Researcher: The target is large ribosomal subunit protein uL22 from Symbiobacterium thermophilum.

Target sequence: MEVKASARFVRIAPRKVRVVIDLVRGKSVNEALALLKFIPKRASEPVAKVIASAAANAEHNFSLNKDNLYIAKAYVDQGPTLKRYHPRQRGQAFPILKRTSHITVVVKEKEAK

Starting binder: DEEEEFEELKELVDEFVDSDDEEEDEELLEELYKLLKKLFYKILFGSKESYKKRRVKLRYLLRIFFFLSKFDPEFEDEYEEYFAIFEKQ

Predicted structure:
């Protein structure tokens, strides 16, 4: 049983958040959340929220035990680039480009031992 | 002072996380590394604070160092050296 959560339009560069995602992929939910506290909040908080949402969905919708969940899949897609322009004056306007990310986490129950 | 340097460190980390430019990243990493090293040794050898307070600060610096080491293999080797120093305290 795979349970998914996503966050879209996150204002972090995909390159930066992908590094964080790689650190948590494959870990138990509890291990991942603990590891993310070891990462600076600006980078880790969006990933932690998506993991927590996936775990909450698993508990609420499928009666799964959070302590028995692990991150089976995790990935980052590039979101839209937000464009901003300086107010016009004499001369050309220069766009300011801000990248966004879409973060997806899939959790599963660990196999019984 | 030391508190100002820790605040500068936090701001530089946030700036690095927000950056989407490779040249800016390289500049920020170099700046962050210099500040981390300075603060790490300042607390390790120069601080008169209690052992417990010093370890909290050193652990905070290692958290940042660990994160940054994932963006440059050279920093990963240095992180391991600093972690070893911390463990011997």
């Amino acid at each position: 049983m795979e349970v998914k959560a996503s966050a879209r339009f996150v204002r972090i560069a995909p390159r930066k958040v992908r590094v964080v995602i790689d650190l948590v992929r494959g870990k138990s939910v509890n291990e991942a959340l603990a590891l993310l506290k070891f990462i600076p909040k600006r980078a880790s908080e969006p990933v932690a929220k998506v993991i927590a949402s996936a775990a909450a969905n698993a508990e609420h919708n499928f009666s799964l035990n959070k302590d028995n969940l692990y991150i089976a899949k995790a990935y980052v897609d590039q979101g839209p680039t937000l464009k901003r322009y300086h107010p016009r004056q004499r001369g050309q306007a220069f766009p300011i480009l801000k990248r966004t990310s879409h973060i997806t986490v899939v959790v599963k129950e660990k196999e019984a031992k | 002072d030391e508190e100002e340097e820790f605040e500068e460190l936090k701001e530089l980390v946030d700036e690095f996380v927000d950056s989407d430019d490779e040249e800016e990243d390289e500049e920020l990493l170099e700046e962050l590394y210099k500040l981390l090293k300075k603060l790490f040794y300042k607390i390790l050898f120069g601080s008169k604070e209690s052992y417990k307070k010093r370890r909290v600060k050193l652990r905070y610096l290692l958290r940042i160092f660990f994160f940054l080491s994932k963006f440059d293999p050279e920093f990963e080797d240095e992180y391991e050296e600093y972690f070893a120093i911390f463990e011997k305290q």

Modeller: None of these binders has been made or tested, so every structure and binding effect here is a prediction.

Researcher: What does F66L do in the binder's third helix?

Modeller: The modelled interface deteriorates. Phe66 rests against target Phe38 and Ile39, and with leucine the binder has no reliable placement. The smaller side chain may cover that patch too poorly in this setting.

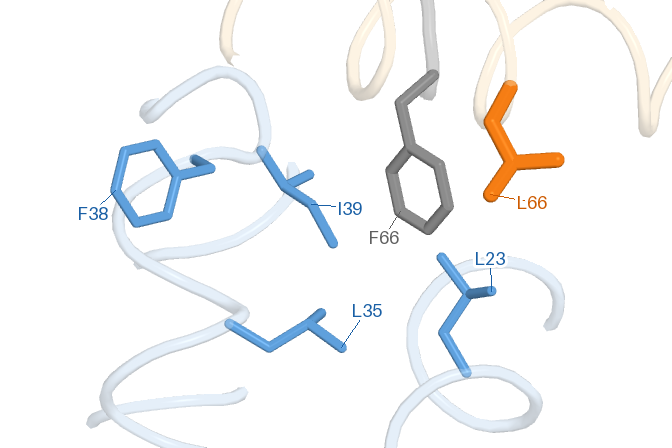
F66L beside target Phe38 and Ile39, with the old side chain gray, the new one orange and target residues blue. Only one of the repeated predictions is pictured each time, with dashes for its possible hydrogen bonds; the discussion ignores those that don't recur across predictions.

Researcher: And D14R, in the first helix?

Modeller: Predicted binding is much weaker. Asp14 lies against target Arg42, and the variant has no dependable pose. Placing one positive side chain beside another probably causes repulsion.

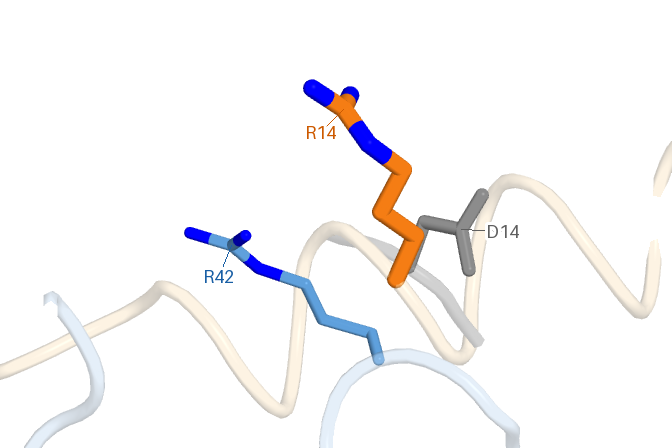
D14R beside target Arg42.

Researcher: What about V17I, E22D, F66L and F67Y together?

Modeller: They are predicted to be very harmful. Binder Val17 originally touches target Arg42 and Ala43, Glu22 grazes Arg15, and the two phenylalanines cover the target's Phe38, Ile39, Pro40 and Ala43. The variant's placement is uncertain, and no single substitution can be blamed.

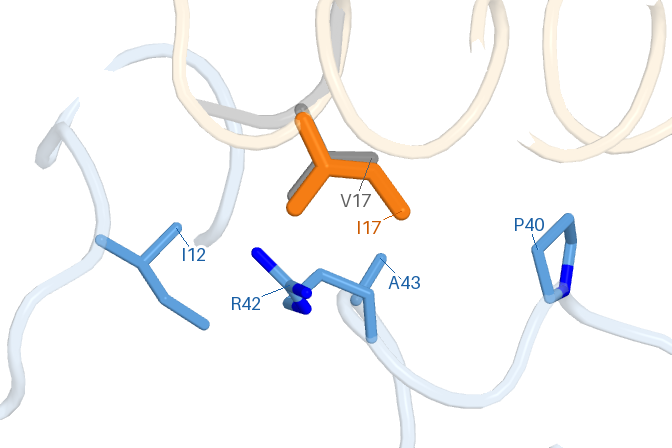
V17I overlaid on the earlier pose, near target Arg42 and Ala43.

Researcher: How does R63G fare in the third helix?

Modeller: The modelled interface improves, making this the best design so far. Arg63 leans on target Phe38 and hydrogen-bonds to the backbone of target Lys37, whereas glycine only brushes Phe38 and Pro40. However, binder Arg59 and Leu62 now reach Phe38, and Val17 reaches target Ile12. Removing the long side chain may let the helix settle more snugly.

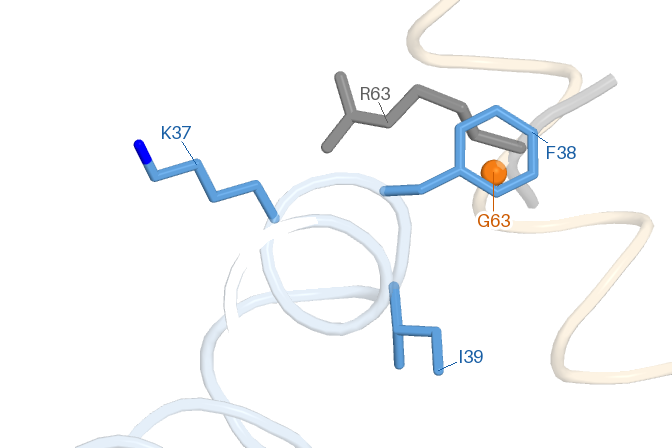
R63G near target Lys37, Phe38 and Ile39.

Researcher: With Gly63 in place, what does L62M do next door?

Modeller: Predicted binding is essentially unchanged, so leucine stays. Both side chains touch target Phe38, and their similar size and hydrophobicity seem to suit that ring equally.

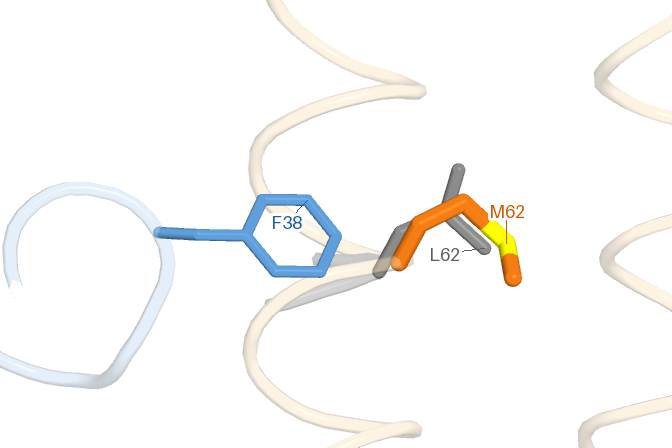
L62M beside target Phe38.

Researcher: What about F71Y, farther along that helix?

Modeller: It is predicted to diminish binding. Tyrosine keeps the phenylalanine's contacts with target Lys16 and Val19 and adds a hydrogen bond to the Lys16 backbone, but binder Leu62 loses target Phe38. Accommodating the hydroxyl may shift the helix at the expense of packing.

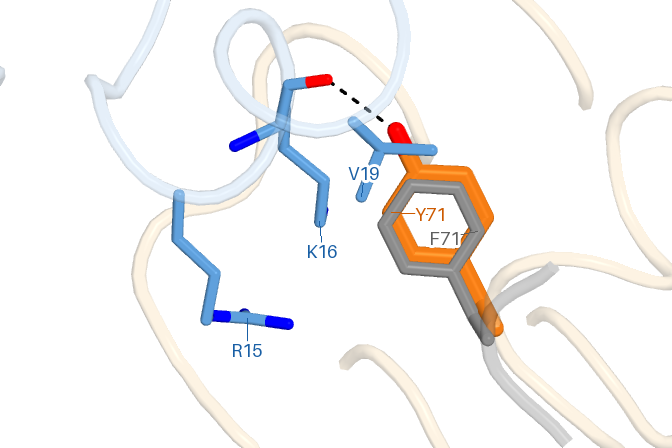
F71Y near target Lys16 and Val19.

Researcher: And the same exchange one turn earlier, F67Y?

Modeller: Predicted binding is stronger, and Tyr67 joins Gly63 in the best design so far. The ring keeps its contacts with target Ile39, Pro40 and Ala43, gains Val19 and Val20, and hydrogen-bonds to the target's Lys16 backbone. Here the hydroxyl finds a partner while packing expands, which probably explains the benefit.

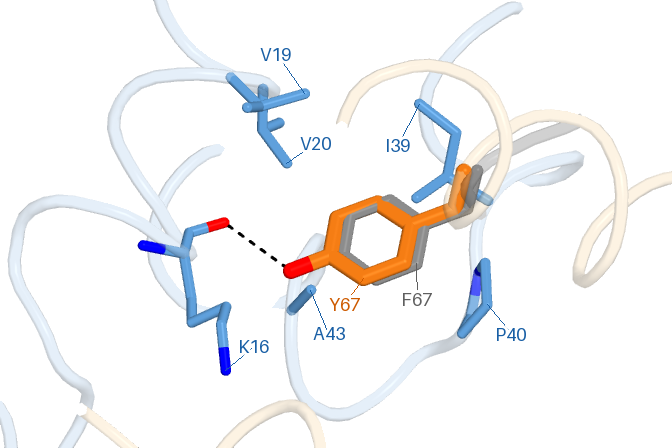
F67Y among target Lys16, Val19, Val20, Ile39, Pro40 and Ala43.

Researcher: What happens with D14L, D18S, S19Q and D20R, in the first helix and following loop?

Modeller: The modelled interface deteriorates sharply, leaving no trustworthy pose. Beforehand, binder Asp14 touches target Arg42, Asp18 forms a salt bridge with it, Ser19 hydrogen-bonds through its backbone to target Lys16, and Asp20 pairs with target Arg15 and Arg99. Removing three negative charges and adding a positive one likely clashes with this basic surface.

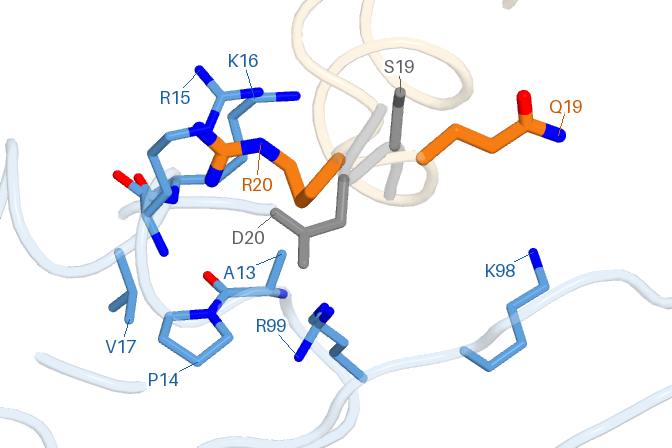
D20R and S19Q overlaid on the earlier pose, near target Arg15, Lys16 and Arg99.

Researcher: How about D14A, V17E, S19Q and G63M?

Modeller: This set is predicted to diminish binding greatly. Binder Ala14 hardly reaches target Arg42, and Glu17 trades valine's packing on target Ile12 and Ala43 for a hydrogen bond to the Ala43 backbone. Gln19 keeps the backbone bond to target Lys16. Met63 touches target Phe38 and Ile39, but binder Leu62 and Phe66 lose Phe38, and Ile64 loses target Pro40. Renewed bulk at position 63 may displace its neighbours, though its effect is not isolated.

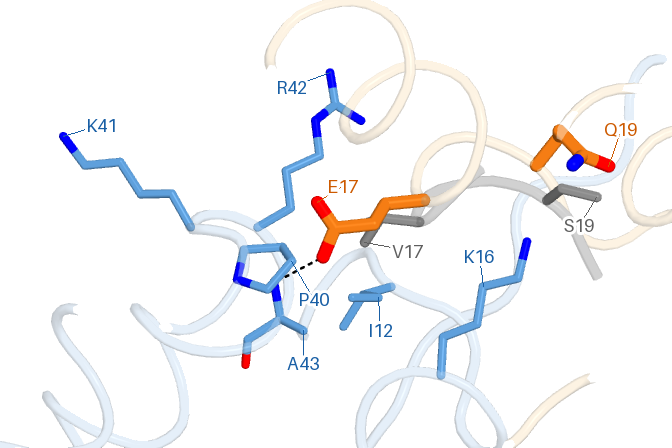
V17E and S19Q near target Lys16, Arg42 and Ala43.

Researcher: And V13I, D18N, D20G and L62V?

Modeller: Predicted binding is weaker. Binder Ile13 gives up valine's contact with target Pro40, and Val62 no longer holds target Phe38. Asn18 and Gly20 form backbone bonds with the target's strand at Arg99 and Leu97, but the aspartates' salt bridges to target Arg42, Arg15 and Arg99 disappear. Binder Asp14 now pairs with Arg42, yet the gains apparently fall short of the losses.

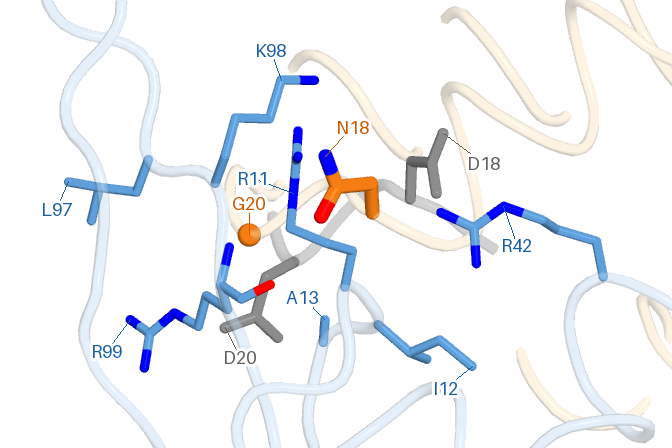
D18N and D20G near target Arg42, Leu97 and Arg99.

Researcher: What do V17I, L61I, I64A and F66L do?

Modeller: Together they are predicted to boost binding, and all four enter the best design so far. Binder Ile17 keeps target Arg42 and Ala43 but loses Ile12. Position 61 has no lasting contact either way, and Ala64 only grazes target Pro40, which isoleucine rests on. Leu66 keeps target Phe38 and Ile39 but loses Leu23, which binder Lys70 now touches, while binder Tyr79 reaches Phe38. Smaller side chains may allow repacking, but none earns individual credit. F66L is unfavorable alone in the starting design, so its surroundings seem to matter.

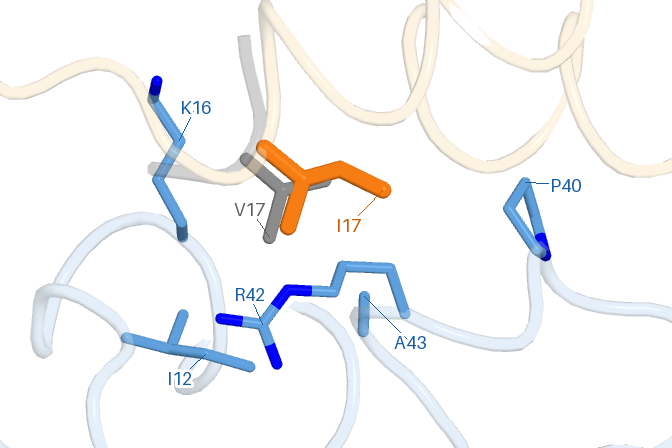
V17I near target Ile12, Arg42 and Ala43.

Researcher: What about E22D alone, in the second helix?

Modeller: It is predicted to be harmless but no real gain, so Glu22 stays. Aspartate forms a salt bridge with target Arg15, which glutamate only skims. Binder Asp25 already pairs with that arginine, so another partner may add little.

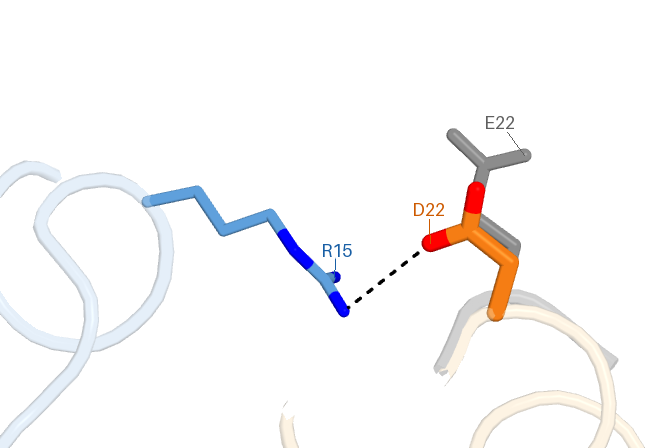
E22D beside target Arg15.

Researcher: And D25F, in the same helix?

Modeller: The modelled interface deteriorates badly, and the binder's placement becomes uncertain. Asp25 forms salt bridges with target Arg15 and Lys16. A bulky, uncharged ring can make neither, which likely accounts for the loss.

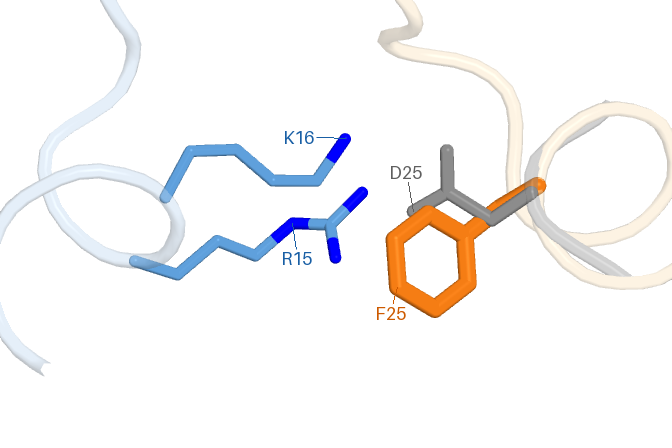
D25F overlaid on the earlier pose, beside target Arg15 and Lys16.

Researcher: How do D21E, E22R, D25S and Y67F fare?

Modeller: Predicted binding is far weaker. Binder positions 21 and 22 lose their faint contact with target Arg15. Ser25 offers a hydrogen bond to target Lys16 in place of the salt bridges. Phe67 retains the tyrosine's packing but cannot bond to the Lys16 backbone. These polar losses fit the single substitutions at 25 and 67, though their shares cannot be separated.

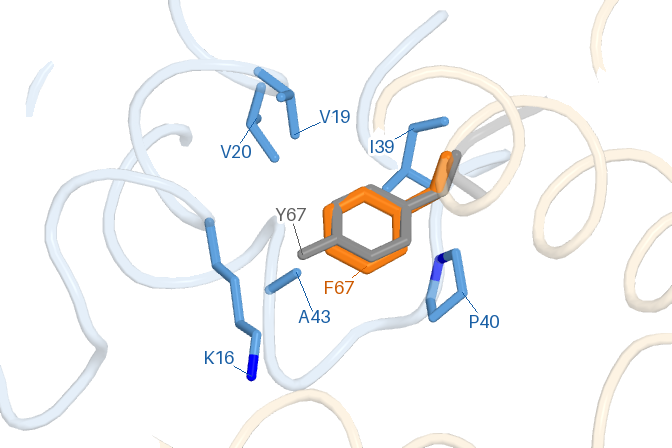
Y67F among target Lys16, Val19, Val20, Ile39, Pro40 and Ala43.

Researcher: What does R55M do in the third helix?

Modeller: It is predicted to be neutral, and Arg55 stays. Neither side chain makes sustained contact with the target. Binder Tyr67 loses its contact with target Pro40, without evident cost.

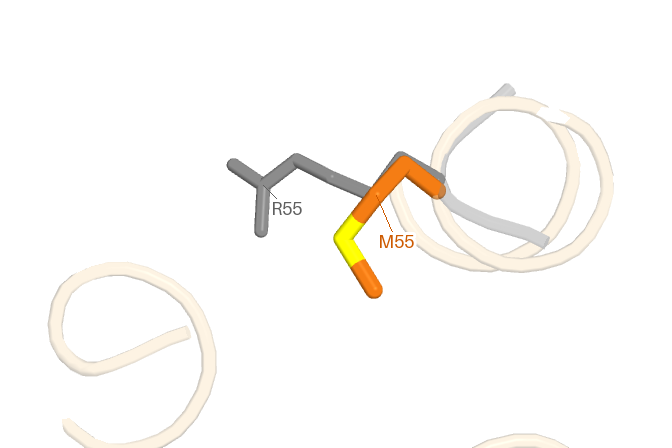
R55M, with no target residue close enough to be drawn.

Researcher: And D14G, F16M, E22A and K70R?

Modeller: The combination is predicted to be severely harmful, with no convincing pose. Beforehand, binder Asp14 touches target Arg42, Phe16 lies against target Lys16, Glu22 skims target Arg15, and Lys70 rests on target Val19 and Leu23. Lost negative charge and a more flexible first helix could both contribute, but the contacts do not single out a cause.

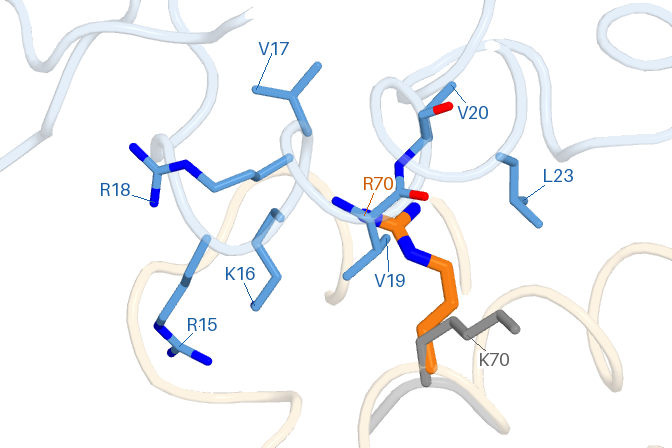
K70R overlaid on the earlier pose, near target Val19 and Leu23.

Researcher: Which design is best overall?

Modeller: The one carrying V17I, L61I, R63G, I64A, F66L and F67Y. Its predicted binding is much stronger than the starting design's, and its interface is modelled with confidence.

Final binder: DEEEEFEELKELVDEFIDSDDEEEDEELLEELYKLLKKLFYKILFGSKESYKKRRVKLRYILGAFLYLSKFDPEFEDEYEEYFAIFEKQ

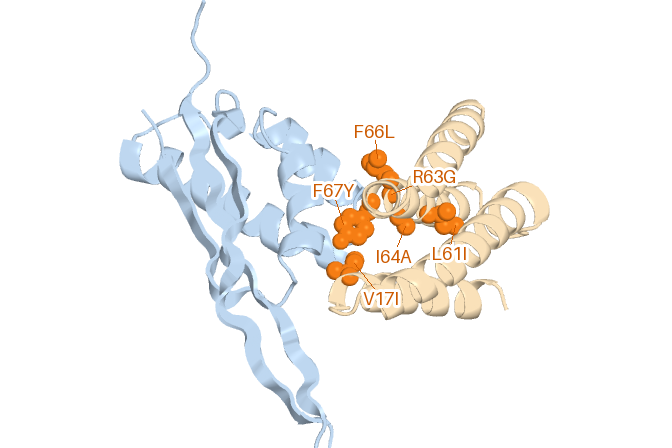
The final complex, with the target pale blue, the binder pale orange and side chains that differ from the start as orange spheres.

Researcher: What does this target want from a binder?

Modeller: The predictions favor hydrophobic packing bordered by acidic side chains. Binder Tyr67 sits among target Val19, Val20, Ile39, Pro40 and Ala43, with its hydroxyl reaching the Lys16 backbone. Around it, the favored arrangement has leucine or methionine at binder position 62 and leucine at 66 against target Phe38, glycine at 63, phenylalanines at 16 and 71 against target Lys16, and a branched hydrophobic residue at 17 against target Ala43.

Aspartates at binder positions 14, 18, 20 and 25 suit target Arg42, Arg99, Arg15 and Lys16, with single substitutions supporting 14 and 25 most directly. The predictions argue against stripping those charges or reversing them, restoring a long arginine at 63, or adding a hydroxyl at 71, where a new hydrogen bond comes with lost packing.